# Exploring a nanobody interface with a DUF503 protein

The target was a bacterial DUF503 domain-containing protein.

Target sequence: MIIGLRTVELFIPHAQSLKEKRQVLRRIKDRVKSKLNVSYSEIDHQDKWQRSCLGFVTIANRRVDIDRRLDSIIRIIEADDRVVVVEMEQEYL

Starting nanobody, numbered sequentially along the chain: EVQLVESGGGVVQPGGSLRLSCVASRISISDLRMAWYRQTPGNQRDWLATIKTSGGTYYADSVKGRFTVSRDNAKNTVYLQMNSLRPEDTALYYCRDFRHMYWGQGTLVTVSS

This is the structural model for those sequences.
Amino acid sequence: MIIGLRTVELFIPHAQSLKEKRQVLRRIKDRVKSKLNVSYSEIDHQDKWQRSCLGFVTIANRRVDIDRRLDSIIRIIEADDRVVVVEMEQEYL
Amino acid sequence: EVQLVESGGGVVQPGGSLRLSCVASRISISDLRMAWYRQTPGNQRDWLATIKTSGGTYYADSVKGRFTVSRDNAKNTVYLQMNSLRPEDTALYYCRDFRHMYWGQGTLVTVSS
Repeated sequence: MIIGLRTVELFIPHAQSLKEKRQVLRRIKDRVKSKLNVSYSEIDHQDKWQRSCLGFVTIANRRVDIDRRLDSIIRIIEADDRVVVVEMEQEYL
Repeated sequence: EVQLVESGGGVVQPGGSLRLSCVASRISISDLRMAWYRQTPGNQRDWLATIKTSGGTYYADSVKGRFTVSRDNAKNTVYLQMNSLRPEDTALYYCRDFRHMYWGQGTLVTVSS
């Protein structure tokens, strides 16, 4: 049993309010939830219009399955031109 | 197996220009999102610029208008054109794809008179 954690630092260049940021993040979270078995939350920058840090966690028996799921998250995020991934980290527990 | 090699750094006077190159091997950059970072001693690495697979470009406020990121898929290379350089731009510069989770040696840019 392996737990995978991915943190993703985002820049949202055109958000002009927390409401606009939340709308962008909700769309990303809904797409991830609909396609992948992961748990997620905003873990930093909750008070900033143009920044967010999202945490994603998943569990599987093999590291390759963890990697495949967590890589899919990045593809979903990068398909959205309203956000830029500026940093990411990955850990196994 | 996949390698990203930065080059083009050097010593330049304030107001000068440099073009950095990031050559990829064993993977095509046409399917990759590529980004540039820099680091000064004792500080965290700062994100500077990103070029997405769609061709969209994005810049940190500190370099917007002075730096331009571009790619040449035929040469499997990403560039960072740096204009109007300042002493504050002195740093080790890195490129990164988001599948490559660790940092290389980078290319050193020194801006001094």

All structures and binding effects described here were computed, not measured.

## The CDR loops and target residues 78 to 88

The first variant combined R33M, Y59R and F98T. The binder's R33 had a salt bridge to target E78 and a hydrogen bond to the backbone of target V85. Its Y59 grazed target F11, and its F98 lay along the target strand from V85 to M88.

For this variant, the predicted strength of binding stayed about the same. M33 rested against target E78 and V85, while T98 hydrogen-bonded to E78, so new contacts may have offset the lost ones. The starting design remained the baseline, the best design so far.

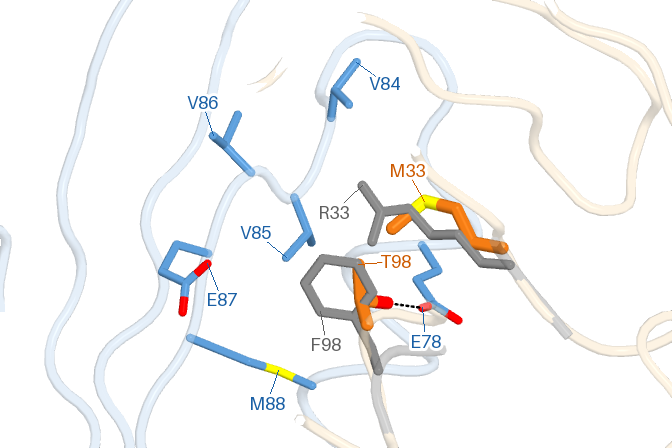
F98T and R33M near target E78 and V84 to M88, with old side chains in gray, new ones in orange and target residues in blue. Dashes in these pictures mark polar contacts in a single prediction; the text follows the consensus of the predictions, so the two can differ.

K52R changed a CDR2 lysine that hydrogen-bonded to the backbone of target D80 and V83. The variant led to a large predicted loss of affinity, and the nanobody could no longer be placed reliably on the target. Arginine keeps the positive charge, so shape probably mattered: lysine's compact tip may fit among backbone carbonyls where a broad guanidinium group cannot.

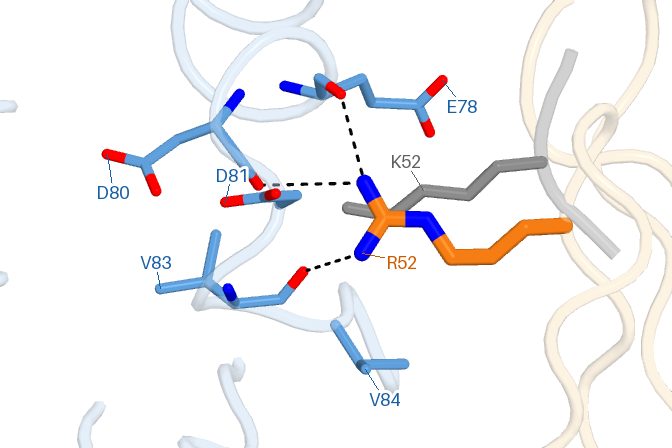
K52R beside target E78, D80, D81, V83 and V84.

Y58N replaced a CDR2 tyrosine that leaned on target V84 and hydrogen-bonded to the backbone of target D81. Once it was introduced, the nanobody was predicted to become a far weaker binder. No dependable pose emerged. Asparagine can form hydrogen bonds too, but it likely lacked the ring's reach and packing surface.

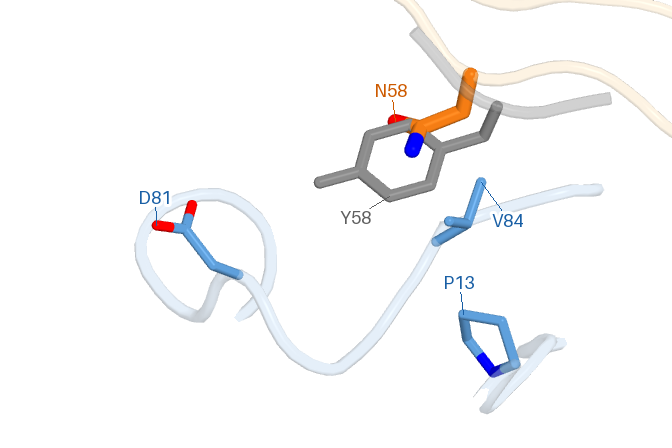
Y58N with target P13, D81 and V84.

In CDR3, R96H and F98Y altered the arginine paired with target E87 and the phenylalanine lying along target V85 to M88. The predictions classed this variant as affinity-preserving, and the baseline stayed unchanged.

H96 found no steady partner and Y98 touched only target M88, which the binder's M101 no longer reached. The contacts do not explain why these losses cost so little.

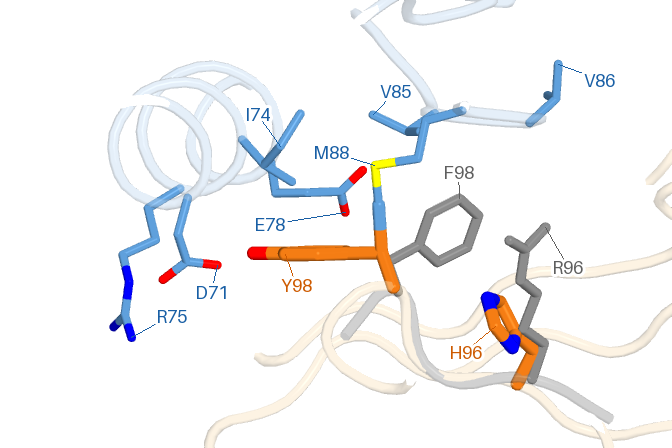
F98Y and R96H facing target D71, I74, R75, E78, V85, V86 and M88.

## CDR2 at the target loops, CDR1 at the helix

G56I and Y58F came together in CDR2. The glycine had no steady target contact, while the tyrosine engaged target V84 and the D81 backbone. In predicted binding, the pair made the nanobody superior to the baseline, and both mutations were carried forward.

I56 now sat against target D81, and F58 covered target P13 and V84. Extra packing plausibly outweighed the lost hydrogen bond, though neither mutation could be credited alone.

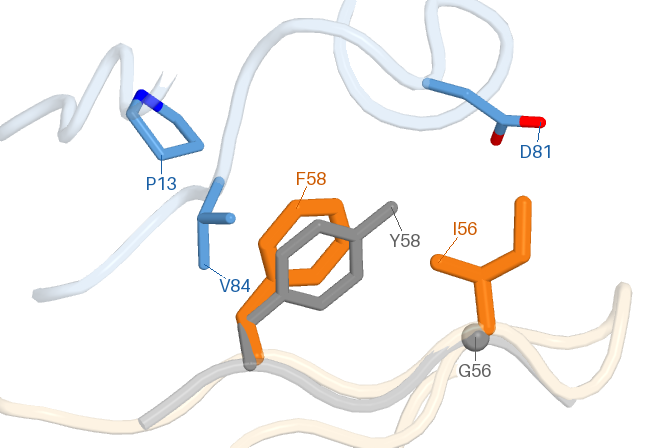
Y58F and G56I next to target P13, D81 and V84.

The next variant paired R33I with F58D. The binder's R33 had packed and formed a salt bridge with target E78, and its F58 had covered target P13 and V84. For this pair, modelled binding strength shrank sharply, leaving no trustworthy pose. Putting a negative charge on a nonpolar patch near target D81 was a likely cause, although the lost salt bridge may have contributed.

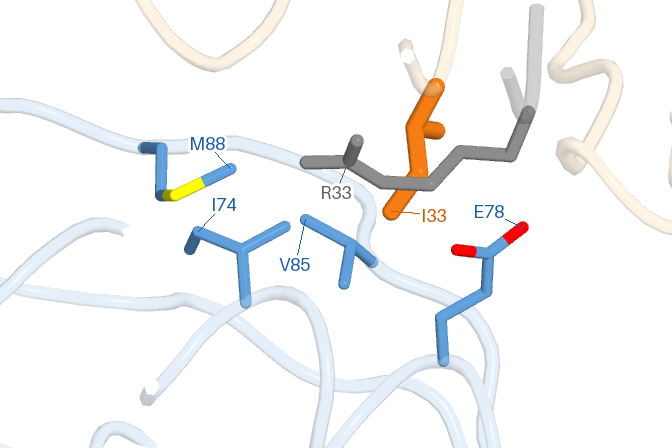
R33I among target I74, E78, V85 and M88.

R33F, S54N and I56V replaced the arginine paired with target E78, a serine that brushed target D81 and the isoleucine resting on that same aspartate. The variant yielded a predicted affinity gain and became the baseline.

F33 spread across I74, R75 and E78 of the target helix. N54 hydrogen-bonded to target D81, which V56 only skimmed, and the binder's K52 gained packing against target E78. Charged side chains have nonpolar stems, which may explain how a ring suited this helix, but the new hydrogen bond could also have driven the gain.

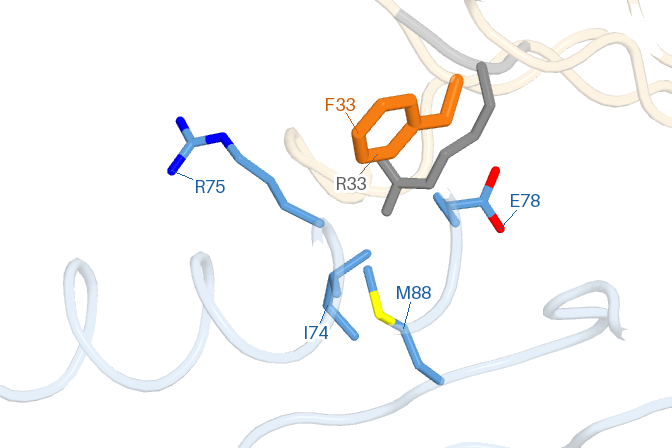
R33F with target I74, R75, E78 and M88.

F33Q, T53S and R99Q followed. The binder's F33 had covered the helix, and its T53 had no steady target contact. Its R99 formed a salt bridge with target D71 while sitting near the like-charged target R75. With these mutations, the nanobody became a weaker binder in the predictions.

Q33 packed only against target E78, and Q99 made just glancing contact with the helix. S53 still had no partner. The binder's K52 lost its packing on target E78, although F98 picked up target E87. Reduced helix coverage and the missing salt bridge probably outweighed any relief from charge repulsion.

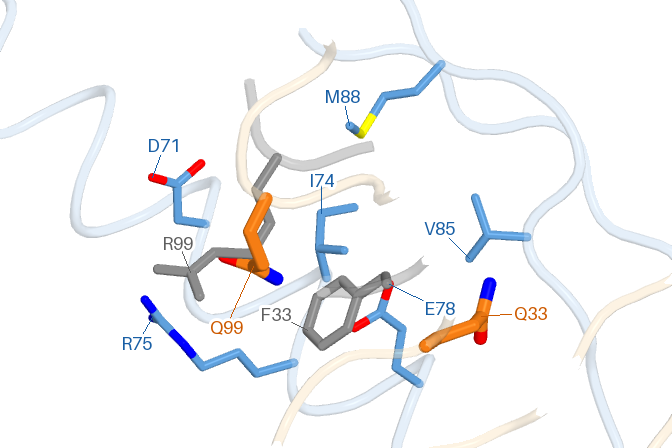
F33Q and R99Q alongside target D71, I74, R75, E78, V85 and M88.

## Across the target strand and helix

Another variant combined F58L, Y59F and F98Y. In the baseline, F58 contacted target P13, V83 and V84, Y59 grazed target F11, and F98 lay on target V85 and M88. The variant was computed to be strongly affinity-lowering, with no reliable bound arrangement. F98Y had been tolerated in an earlier pairing, which cast suspicion on losing the ring at position 58, though the mutations may have compounded one another.

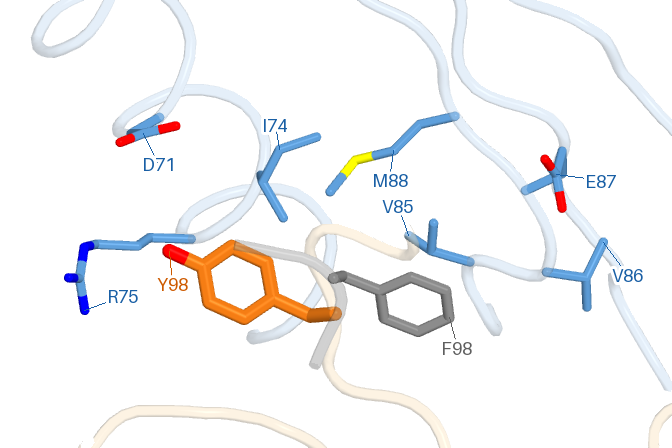
F98Y near target D71, I74, R75 and V85 to M88.

F33A, K52E and R99N reached into all three CDRs. F33 had rested on the target helix, K52 had hydrogen-bonded to the backbone of target E78, D80 and V83, and R99 had paired with target D71. In expected binding, these mutations left the nanobody far inferior to the baseline.

Its position on the target became uncertain. A glutamate facing backbone carbonyls in an acidic region would likely be repelled, and the other mutations removed side chains that had held the helix.

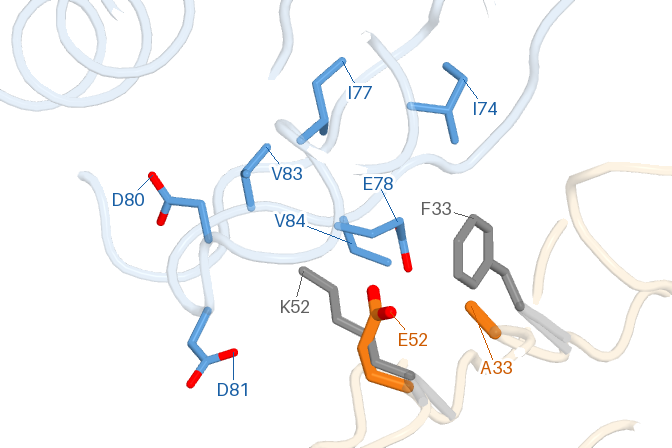
K52E and F33A, overlaid on the earlier design's pose, with target I74, I77, E78, D80, D81, V83 and V84.

F33L and T50I changed the ring on target I74, R75 and E78 and a small CDR2 residue touching target V84. For this variant, predicted binding strength fell steeply, and no credible pose remained. Both replacements were hydrophobic, so greasiness alone seemed insufficient. Isoleucine may have crowded target V84, or leucine may have matched the helix less well than a flat ring.

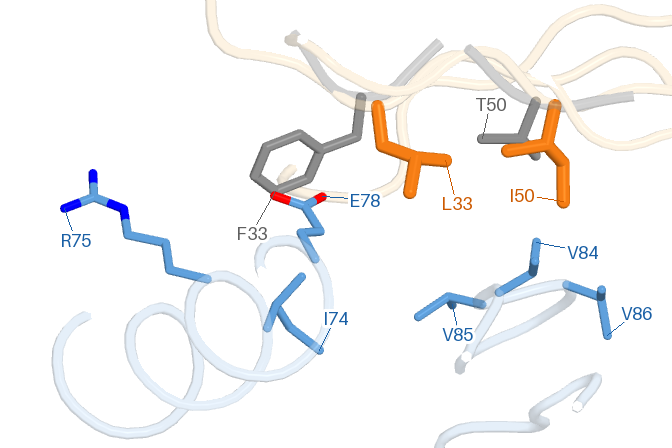
F33L and T50I beside target I74, R75, E78 and V84 to V86.

M101N replaced a CDR3 methionine that lay against target M88 and E89. The variant brought a predicted gain in affinity and became the baseline.

N101 itself made no steady target contact. However, the binder's F98 traded target M88 for I74, and its R99 gained packing against target R75. The benefit may therefore have been indirect, with CDR3 settling toward the helix.

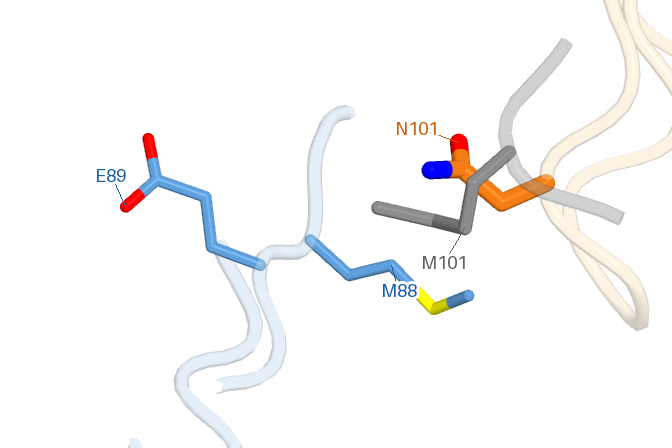
M101N with target M88 and E89.

## The patch around target P13 and V84

F58L was then tested alone, replacing a ring that now contacted target P13, D81, V83 and V84. Once leucine was introduced, the nanobody was modelled as a weaker binder.

L58 retained only target V84. The binder's K52 and V56 gained contact with target D81, but T50 lost target V84 and R96 lost a hydrogen bond to the backbone of target M88. Leucine apparently filled too little of the patch, with effects that spread along the interface.

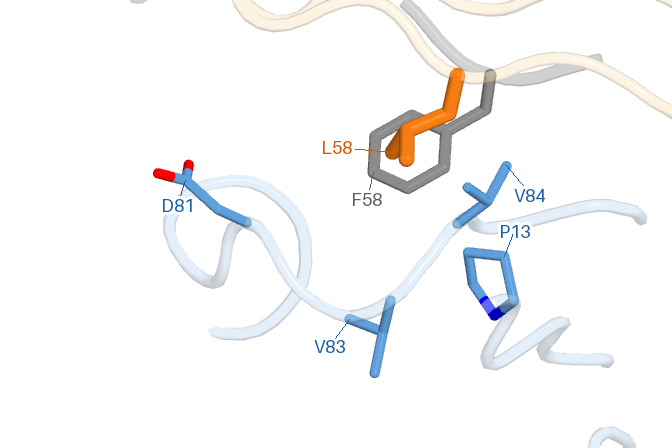
F58L facing target P13, D81, V83 and V84.

F33Y, T50M and F58R changed the binder residues lying on the target helix, on target V84 and on the patch around target P13, respectively. The predictions marked this variant as strongly affinity-lowering, and gave no convincing placement. A charge at position 58, extra length at 50 or the added hydroxyl at 33 could each have disturbed the fit.

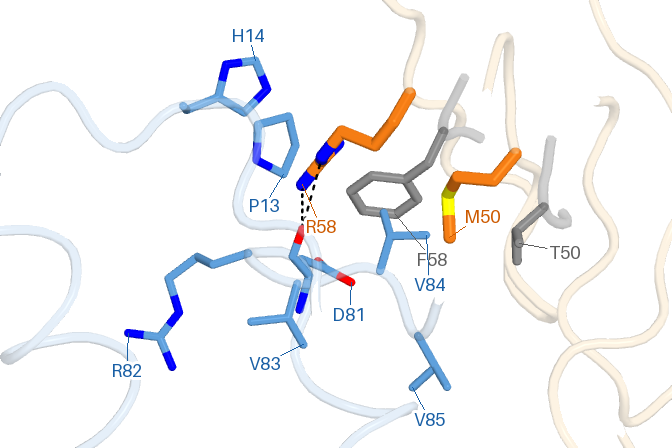
F58R and T50M near target P13, H14 and D81 to V85.

F58Q exchanged the ring on target P13, D81, V83 and V84 for a flexible amide. In terms of predicted binding, it made the nanobody far inferior to the baseline, and no pose could be trusted. Together with the asparagine result and the milder loss with leucine, this suggested that the patch favored a nonpolar surface, preferably an aromatic one.

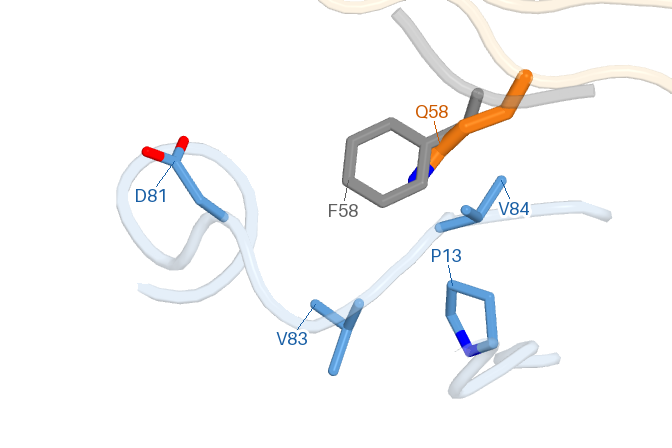
F58Q with target P13, D81, V83 and V84.

## CDR3 beside target E87 and M88

Y59H and R96T replaced a tyrosine that skimmed target F11 and an arginine that engaged both the charge of target E87 and the backbone of target M88. For this variant, computed binding strength dropped greatly, with no well-defined complex.

Threonine was probably too short to replace the arginine's contacts. Still, R96H had been tolerated alongside F98Y in the starting design, so the changed surroundings or Y59H may also have mattered.

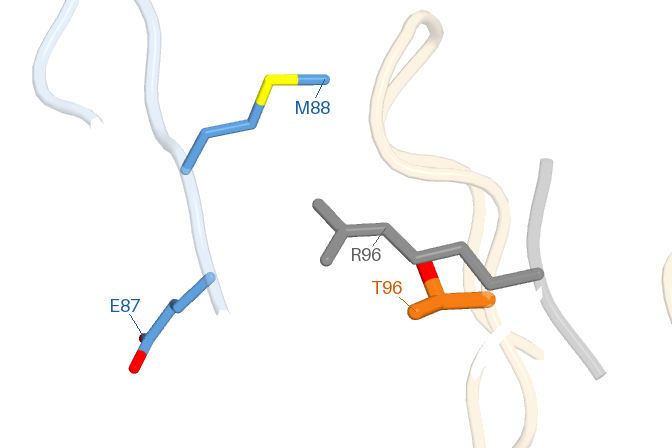
R96T next to target E87 and M88.

N54R, R96A and F98V were also combined. The binder's N54 had hydrogen-bonded to target D81, R96 had held target E87 and M88, and F98 had rested on target I74 and V85. The variant resulted in a predicted affinity loss and was not kept.

R54 formed a salt bridge with target D81, A96 had no steady partner, and V98 touched target M88 instead. The new charge pair seemingly could not make up for what CDR3 gave up.

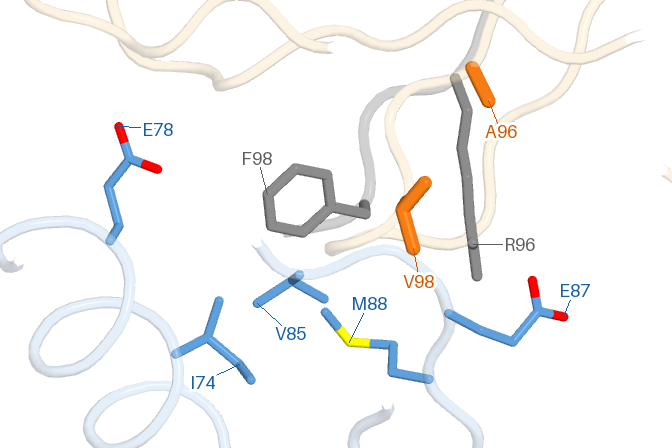
F98V and R96A among target I74, E78, V85, E87 and M88.

## The whole interface

The best design overall was the baseline established by M101N. It carried R33F, S54N, G56V, Y58F and M101N relative to the start, and was predicted to bind far better, with a confidently modelled interface.

Final sequence: EVQLVESGGGVVQPGGSLRLSCVASRISISDLFMAWYRQTPGNQRDWLATIKTNGVTFYADSVKGRFTVSRDNAKNTVYLQMNSLRPEDTALYYCRDFRHNYWGQGTLVTVSS

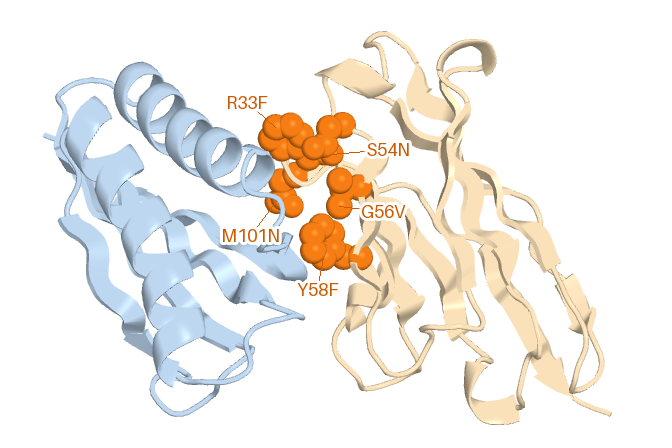
The final complex, with the target in pale blue, the binder in pale orange and side chains that differ from the start as orange spheres.

The predictions most clearly favored two features of the binder's CDR2: a lysine at position 52, bonding to the backbone of target E78, D80 and V83, and an aromatic ring at 58, covering target P13 and V84. Nearby, the best design had a small threonine at 50 and an asparagine at 54 that reached target D81.

On the target helix, the predictions favored phenylalanine at binder position 33, although it was never tested alone. CDR3 added F98 against target I74 and V85, with R96 and R99 pairing with target E87 and D71. At binder position 101, asparagine was preferred to methionine despite making no steady contact. The framework's Y37 and W47, never varied, met the target strand around V86.

The predictions argued against arginine at binder position 52 and against leucine or polar amides at 58. More tentatively, since the evidence came from combinations, they also disfavored a negative charge at 52, extra bulk at 50, and removing the CDR3 arginines from the improved designs.